The starting design was an 83-residue minibinder modelled against a DUF4325 domain-containing protein from Pseudomonadota.

Target sequence: MGETMIIVAKDFSRAPAGRFISDGPNSGTRFRDDYLVPALNRGDDVVVQLDGVRAYGSSFLDEAFGGLKRMGYAAADLVKRIKLLSSDPSLVAEIRGYWS

Starting design: PPRLTEAERKRALAFMYKLHYALYKGNTSPLPPEARRQVARLSPEDKQELMRLARRAIRIYQDGGSPEAFDRIVAAARRFLAQ

Backbone model:
Amino acid sequence: MGETMIIVAKDFSRAPAGRFISDGPNSGTRFRDDYLVPALNRGDDVVVQLDGVRAYGSSFLDEAFGGLKRMGYAAADLVKRIKLLSSDPSLVAEIRGYWS
Amino acid sequence: PPRLTEAERKRALAFMYKLHYALYKGNTSPLPPEARRQVARLSPEDKQELMRLARRAIRIYQDGGSPEAFDRIVAAARRFLAQ
Repeated sequence: MGETMIIVAKDFSRAPAGRFISDGPNSGTRFRDDYLVPALNRGDDVVVQLDGVRAYGSSFLDEAFGGLKRMGYAAADLVKRIKLLSSDPSLVAEIRGYWS
Repeated sequence: PPRLTEAERKRALAFMYKLHYALYKGNTSPLPPEARRQVARLSPEDKQELMRLARRAIRIYQDGGSPEAFDRIVAAARRFLAQ
């Protein structure tokens, strides 16, 4: 019913990396399960501020965002409920690509 | 042992993801009502083992592993959940 703002560089890590929990503390599984899923399950829309991070690996992004679709969230709902803020349009396009 | 169709595997994968989340975060709300009851009855040790099974199924699937291995782990997780 509300909105959750997640600033990746501030709230999670300036250096997200890896897919699984075994890959390190800043993995895509941790971002998804500690930040994205709880907000979505509360019924919130989610705003993700992507700027300020050193670099995003494809494994991190695929597991954090693509993992939502694999978990059973409908792609149309993800597109509607997750707003991606970035100075890099290709990053936004890549993330949206994990939902198709 | 019964082989899952690809559609069944995708549904099983979604269930393994939800099961892992529920056990990892201690929040069963994403699970169907029957699965929520089944998880609630498990000992802490059994919850940890079930979480490991779900994680293993997810890893096999994501690594492009054998569909038969995935199906076997899913079946093991479901039997474990139903005990």

All structures and changes in binding described here came from computation, not experiment.

The binder met the target with two helices. On helix 1, L13 lay against target R70 and K18 against target M71, while Y17 contacted target R32, R70 and M71 and hydrogen-bonded to E63 and R70. Further along, binder Y21 rested on target D33, V37 and M71, Y24 met target I21 and D33, and K25 formed a salt bridge with target D34. On helix 3, R59 and Q62 lay against target F20, a loop residue, and Q62 also reached target R70. Each variant was built on the best design so far, termed the baseline, and compared with it. All mutations were in the binder.

## Variant 1: I58R/Q62E

On helix 3, I58 grazed target F20, while Q62 contacted target F20 and hydrogen-bonded to R70. Replacing both was predicted to impair binding severely. No reliable bound arrangement emerged. Two new charges beside an aromatic ring may have been unfavorable, but their effects could not be separated.

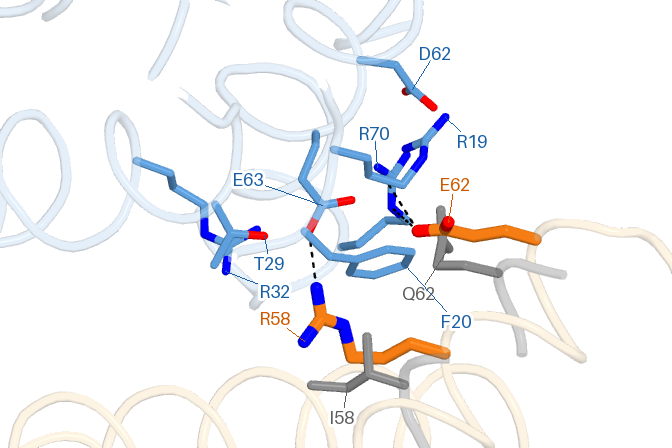
I58R/Q62E near target F20, E63 and R70, with old side chains in gray, new ones in orange and target residues in blue. In every panel, a dashed line is a polar contact in that particular model; the text follows the consensus of the predictions, so the two can differ.

## Variant 2: P30L

P30, in a binder loop, made only marginal contact with target N41. Leucine here was predicted to improve binding greatly, and the variant became the baseline. L30 lightly touched target V37, N41, M71 and Y73, and binder S29 gained a hydrogen bond to target N41. Leucine probably reached further toward this largely hydrophobic patch, and removing proline may also have let the loop adjust.

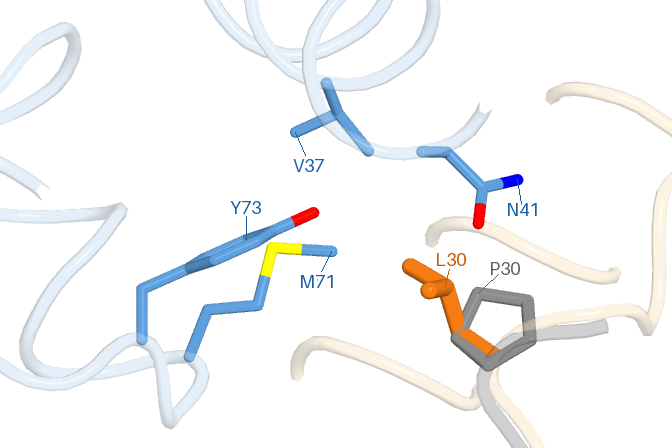
P30L with target V37, N41, M71 and Y73.

## Variant 3: Y21V/L30V

Valine replaced both Y21, which rested on target D33, V37 and M71 from helix 1, and L30, which skimmed the adjoining patch. The pair was predicted to impair binding heavily, and the binder could not be placed with confidence. Losing the broad tyrosine ring was a plausible cause, although the shorter loop residue may have contributed.

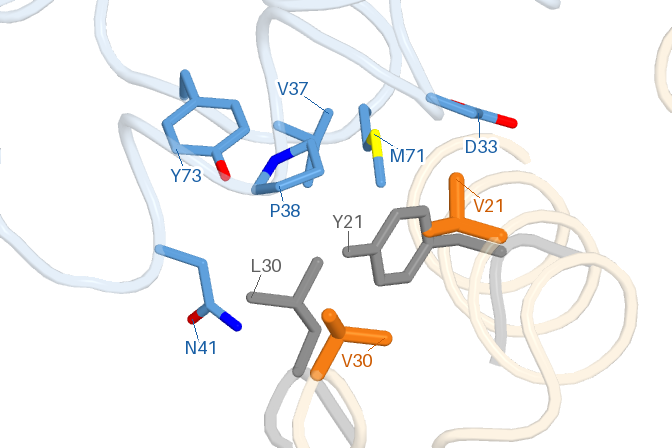
Y21V/L30V laid onto the baseline's pose, near target D33, V37, N41 and M71.

## Variant 4: I58M/Q62A

These mutations altered I58, at the edge of target F20, and Q62, which contacted target F20 and R70. Together they were predicted to improve binding, and both were carried forward. M58 packed against target F20 and A62 against target R19. Binder Y17, K25 and R55 gained contacts with target G67, D33 and F20, respectively, although the hydrogen bonds from binder Q62 and S29 were lost. Flexible methionine beside a small alanine may have let the helix settle better, but neither mutation was tested alone.

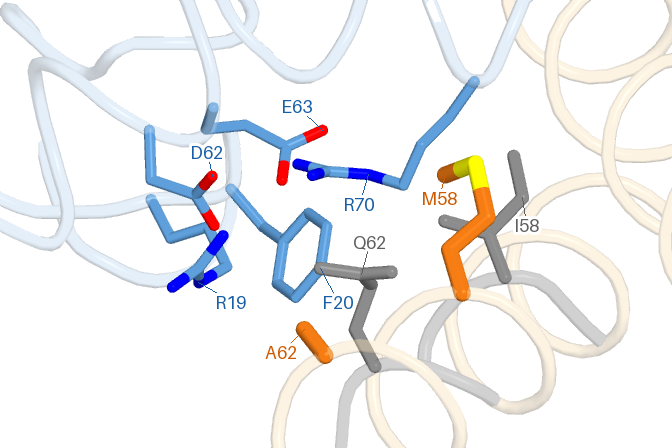
I58M/Q62A with target R19, F20 and R70.

## Variant 5: L13D

L13 on helix 1 lay against target R70. Aspartate was predicted to impair binding sharply, leaving no dependable model of the complex. Although its charge complements arginine, aspartate was probably too short and polar to replace the packing that leucine supplied.

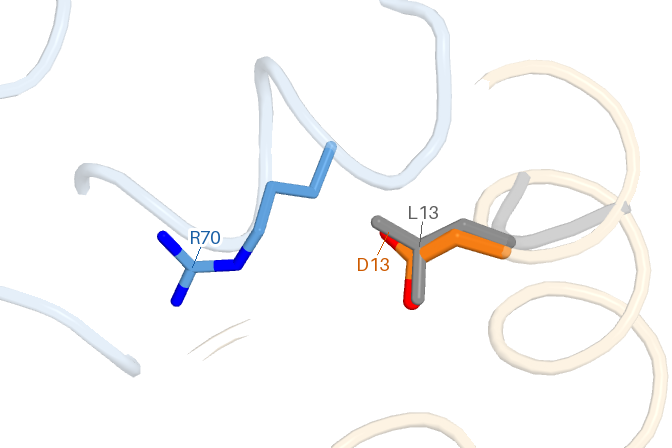
L13D laid onto the baseline's pose, beside target R70.

## Variant 6: A14R/M58V

In the baseline, A14 on helix 1 touched target M71, and M58 on helix 3 touched target F20. This combination was predicted to impair binding substantially. R14 reached target M71 and G72, V58 still met F20, and binder S29 regained its hydrogen bond to target N41. However, binder Y17 lost target G67, and binder R55 lost target F20 and I21. Either the bulky arginine or the shorter valine may have shifted the helices.

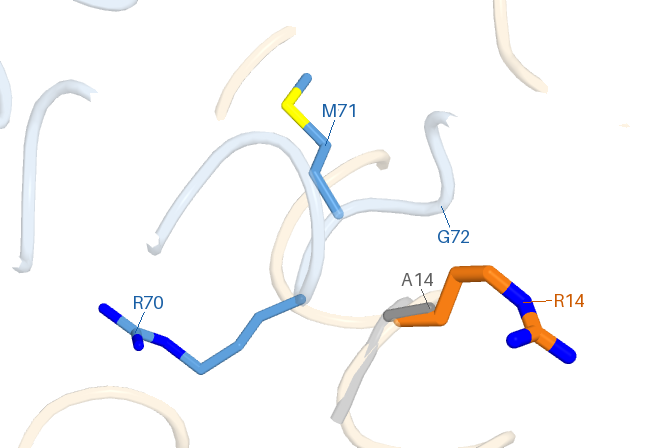
A14R with target R70, M71 and G72.

## Variant 7: H20L

H20 on helix 1 sat against target I21. Its replacement by leucine was predicted to impair binding markedly. L20 made no consistent target contact, and binder Y17, K25 and R55 lost their packing against target E63, D33 and F20, respectively. The histidine ring seemed to help seat the binder in a way that hydrophobicity alone did not.

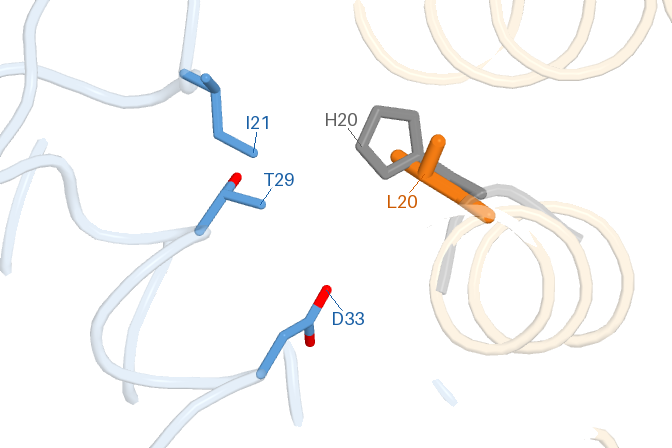
H20L with target I21, T29 and D33.

## Variant 8: K18S

K18 on helix 1 ran alongside target M71. Shortening it to serine was predicted to impair binding strongly. S18 scarcely reached M71, and binder R55 lost contact with target I21. The hydrocarbon portion of lysine had probably provided a nonpolar surface for the methionine.

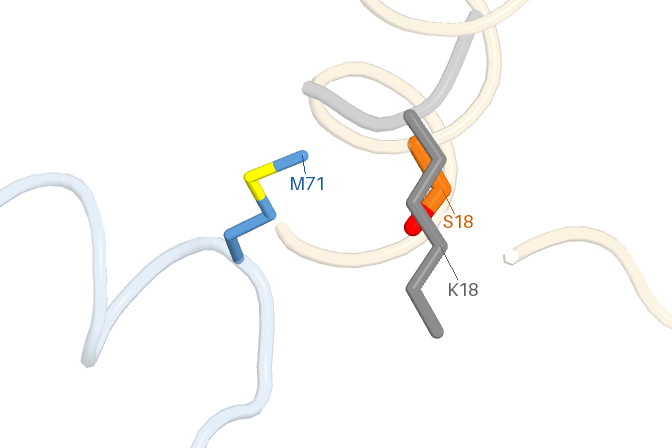
K18S beside target M71.

## Variant 9: K25H/A62D

K25 on helix 1 contacted target D33 and formed a salt bridge with D34, while A62 on helix 3 touched target R19. The double mutation was predicted to impair binding greatly. H25 hydrogen-bonded to target D33 but did not keep the salt bridge. Binder D62 paired with target R70 but lay close to the like charge of target E63, and binder Y17 and Y24 both lost some packing. A poorer charge match at either site could have accounted for the result.

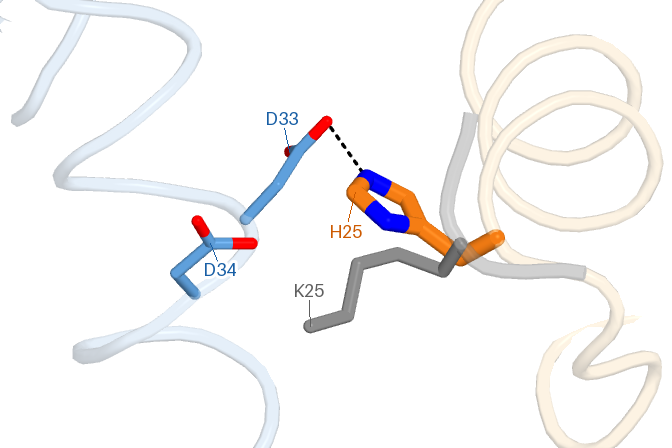
K25H with target D33 and D34.

## Variant 10: K25E/M51L

This variant reversed the charge of K25, the partner of target D34, and replaced M51 on helix 3, which brushed target I21. It was predicted to impair binding severely and gave no trustworthy pose. Repulsion between E25 and target D33 and D34 was a likely factor, though the role of M51L remained unresolved.

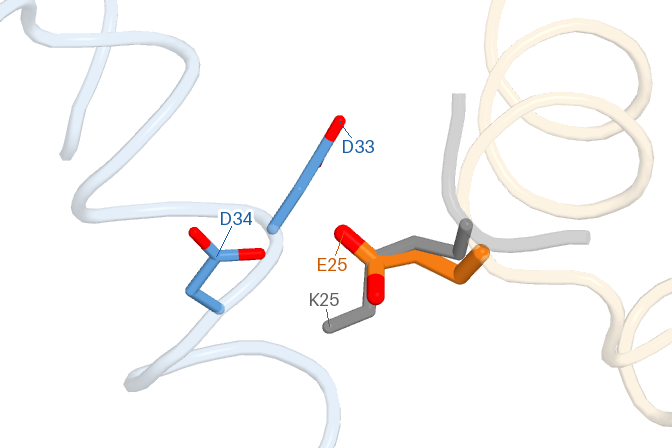
K25E with target D33 and D34.

## Variant 11: H20E/L30F

Binder H20 contacted target I21, and loop residue L30 lightly touched target V37, N41 and M71. Mutating both was predicted to impair binding. F30 packed more fully on the same patch, while E20 formed a salt bridge with target R32 but sat near the negative D33. Binder A62 gained contact with target F20, whereas binder K25 and R55 lost packing. Any benefit from the larger ring may have been outweighed at position 20, but the two effects were not separated.

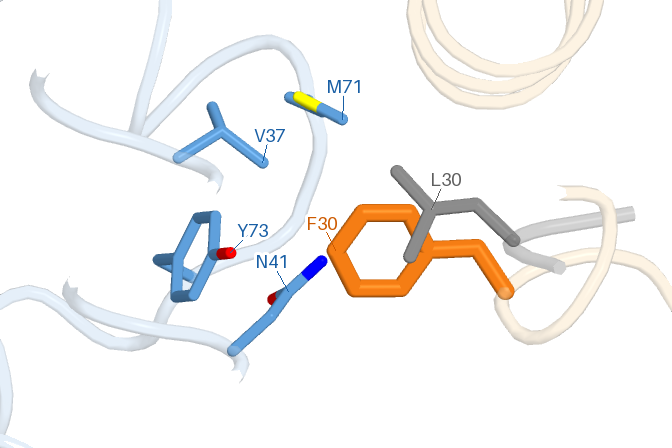
L30F with target V37, N41, M71 and Y73.

## Variant 12: Y17D/Y21K

On helix 1, Y17 lay among target R32, E63, G67, R70 and M71, and Y21 covered target D33, V37 and M71. Exchanging both for charged residues was predicted to impair binding drastically. The complex could not be modelled reliably, probably because much of the aromatic surface around target M71 had been removed at once.

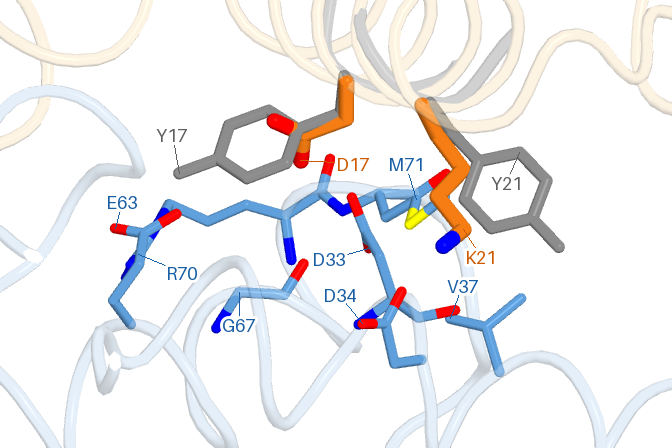
Y17D/Y21K laid onto the baseline's pose, near target D33, V37, E63, R70 and M71.

## Variant 13: K25Y

Here K25, which lay on target D33 and paired with D34, was mutated alone. Tyrosine was predicted to impair binding by a wide margin. Y25 retained contact with D33 and hydrogen-bonded to D34, but binder Y17, Y24 and R55 each lost some packing. A neutral hydrogen bond appeared to be a poor substitute for a positive charge at this acidic site, consistent with the histidine and glutamate variants.

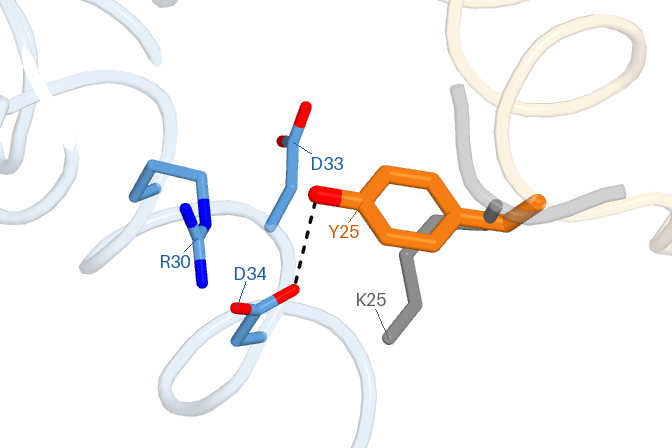
K25Y with target R30, D33 and D34.

## Variant 14: Y17V

Besides its extensive packing, binder Y17 hydrogen-bonded to target E63 and R70. Valine at this position was predicted to impair binding profoundly, and no credible bound pose was found. A short, branched side chain presumably could neither fill the space of the ring nor replace its polar contacts.

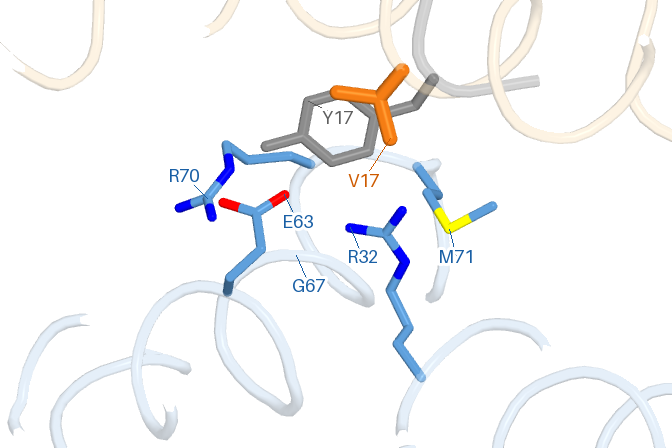
Y17V with target R32, E63, G67, R70 and M71.

## Variant 15: R59V

In the baseline, R59 on helix 3 lay on target F20, hydrogen-bonded to S22 and formed a salt bridge with D23. The mutation was predicted to impair binding. V59 kept only the F20 contact, and binder R55 came away from target F20 and I21. Arginine's reach and charge therefore seemed to add something beyond packing.

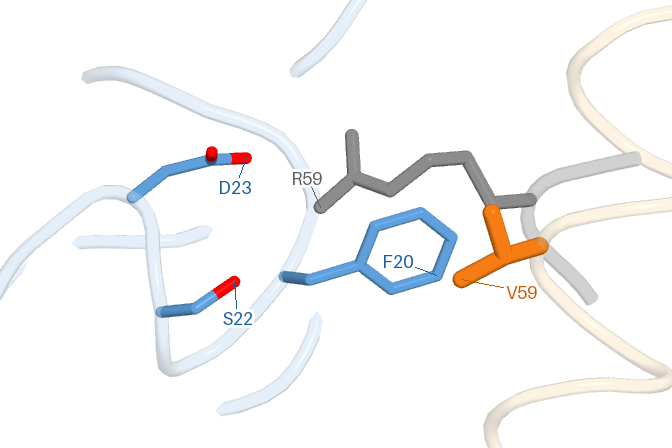
R59V with target F20, S22 and D23.

## Variant 16: R55E

R55, one turn earlier on helix 3, rested against target F20 and I21. Glutamate was predicted to improve binding and was kept in the new baseline. E55 still contacted F20 and added hydrogen bonds to both the backbone and side chain of target S22, while binder Y24 gained contact with target D34. The carboxylate probably suited this site because it could accept hydrogen bonds that the arginine side chain could not.

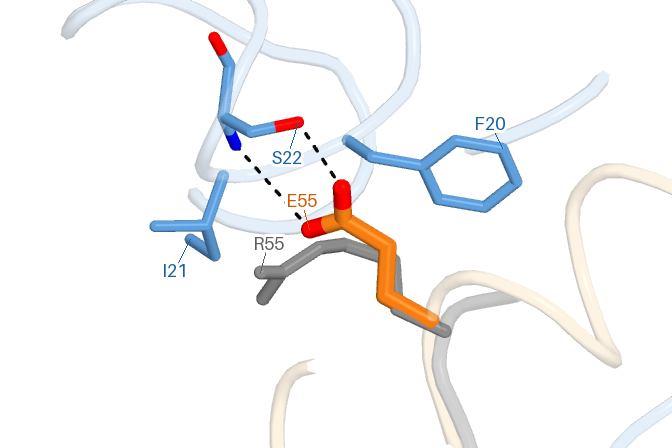
R55E with target F20, I21 and S22.

## Variant 17: Y17E/M58Y

These mutations replaced Y17, which bridged target E63 and R70, and enlarged M58, which lay on target F20. The combination was predicted to impair binding severely, and the binder's placement became uncertain. Losing the ring and bringing a negative charge toward target E63 offered a plausible explanation, but M58Y could not be judged separately.

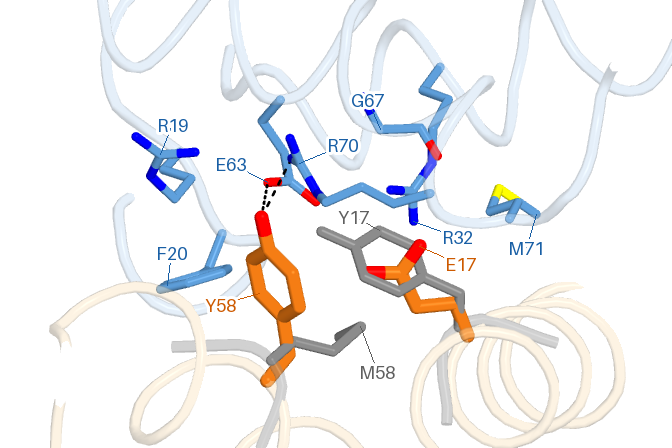
Y17E/M58Y with target F20, R32, E63, R70 and M71.

## Variant 18: Y17R

Arginine replaced binder Y17, whose target neighbors included the acidic E63 and the basic R32 and R70. This was predicted to impair binding greatly. R17 formed a salt bridge with target E63 and contacted R70 and M71, but its charge sat close to both target arginines. Binder L13 and Y61 lost contact with target R70, and binder K18 with target M71. This site of mixed charge appeared better served by a neutral aromatic residue.

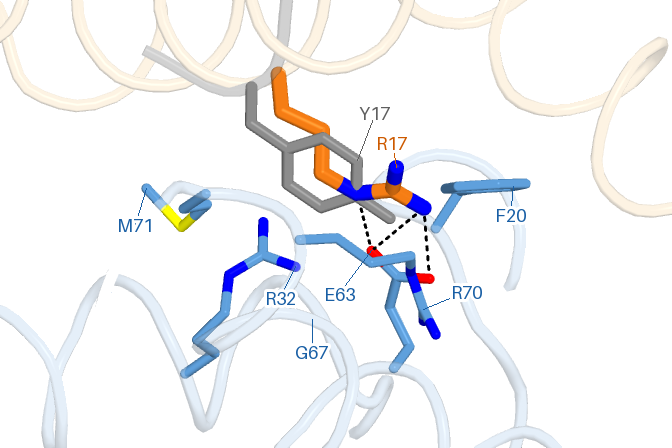
Y17R with target R32, E63, R70 and M71.

## Overall result

The best design was variant 16, which carried P30L/R55E/I58M/Q62A. Relative to the starting design, these mutations were predicted to improve binding greatly, and the interface was modelled with confidence.

Final design: PPRLTEAERKRALAFMYKLHYALYKGNTSLLPPEARRQVARLSPEDKQELMRLAERAMRIYADGGSPEAFDRIVAAARRFLAQ

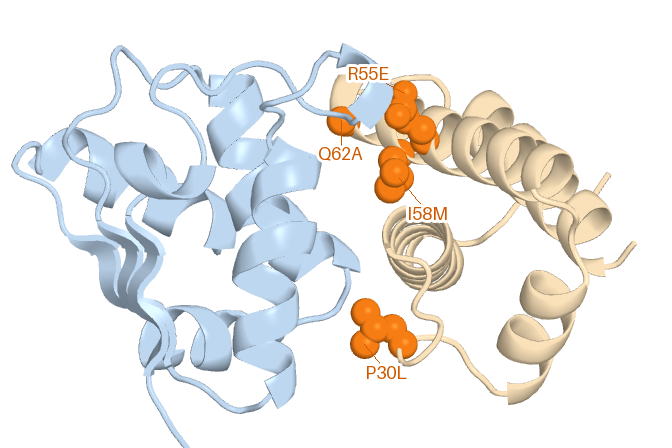
The final complex, with the target in pale blue, the binder in pale orange and side chains that differ from the start as orange spheres.

On binder helix 1, the predictions favored tyrosine at position 17, where it combined packing with hydrogen bonds to target E63 and R70. It was supported by L13 against target R70, the long K18 side chain against target M71, and histidine at position 20. Binder Y21 and Y24 extended the aromatic surface, although neither was tested alone, and K25 supplied a positive charge for target D34. In the following loop, leucine was favored over proline at position 30.

On helix 3, the predictions favored packing around target F20 together with specific polar partners: a hydrogen-bond acceptor, E55, for target S22, and a long cation, R59, for target D23. Flexible M58 and small A62 were favored as a pair. The changes to avoid were shortening or charging the residue at 17, placing small polar residues at 13 or 18, and removing the positive charge at 25 or 59. New salt bridges that also brought like charges together appeared only in variants predicted to bind less well.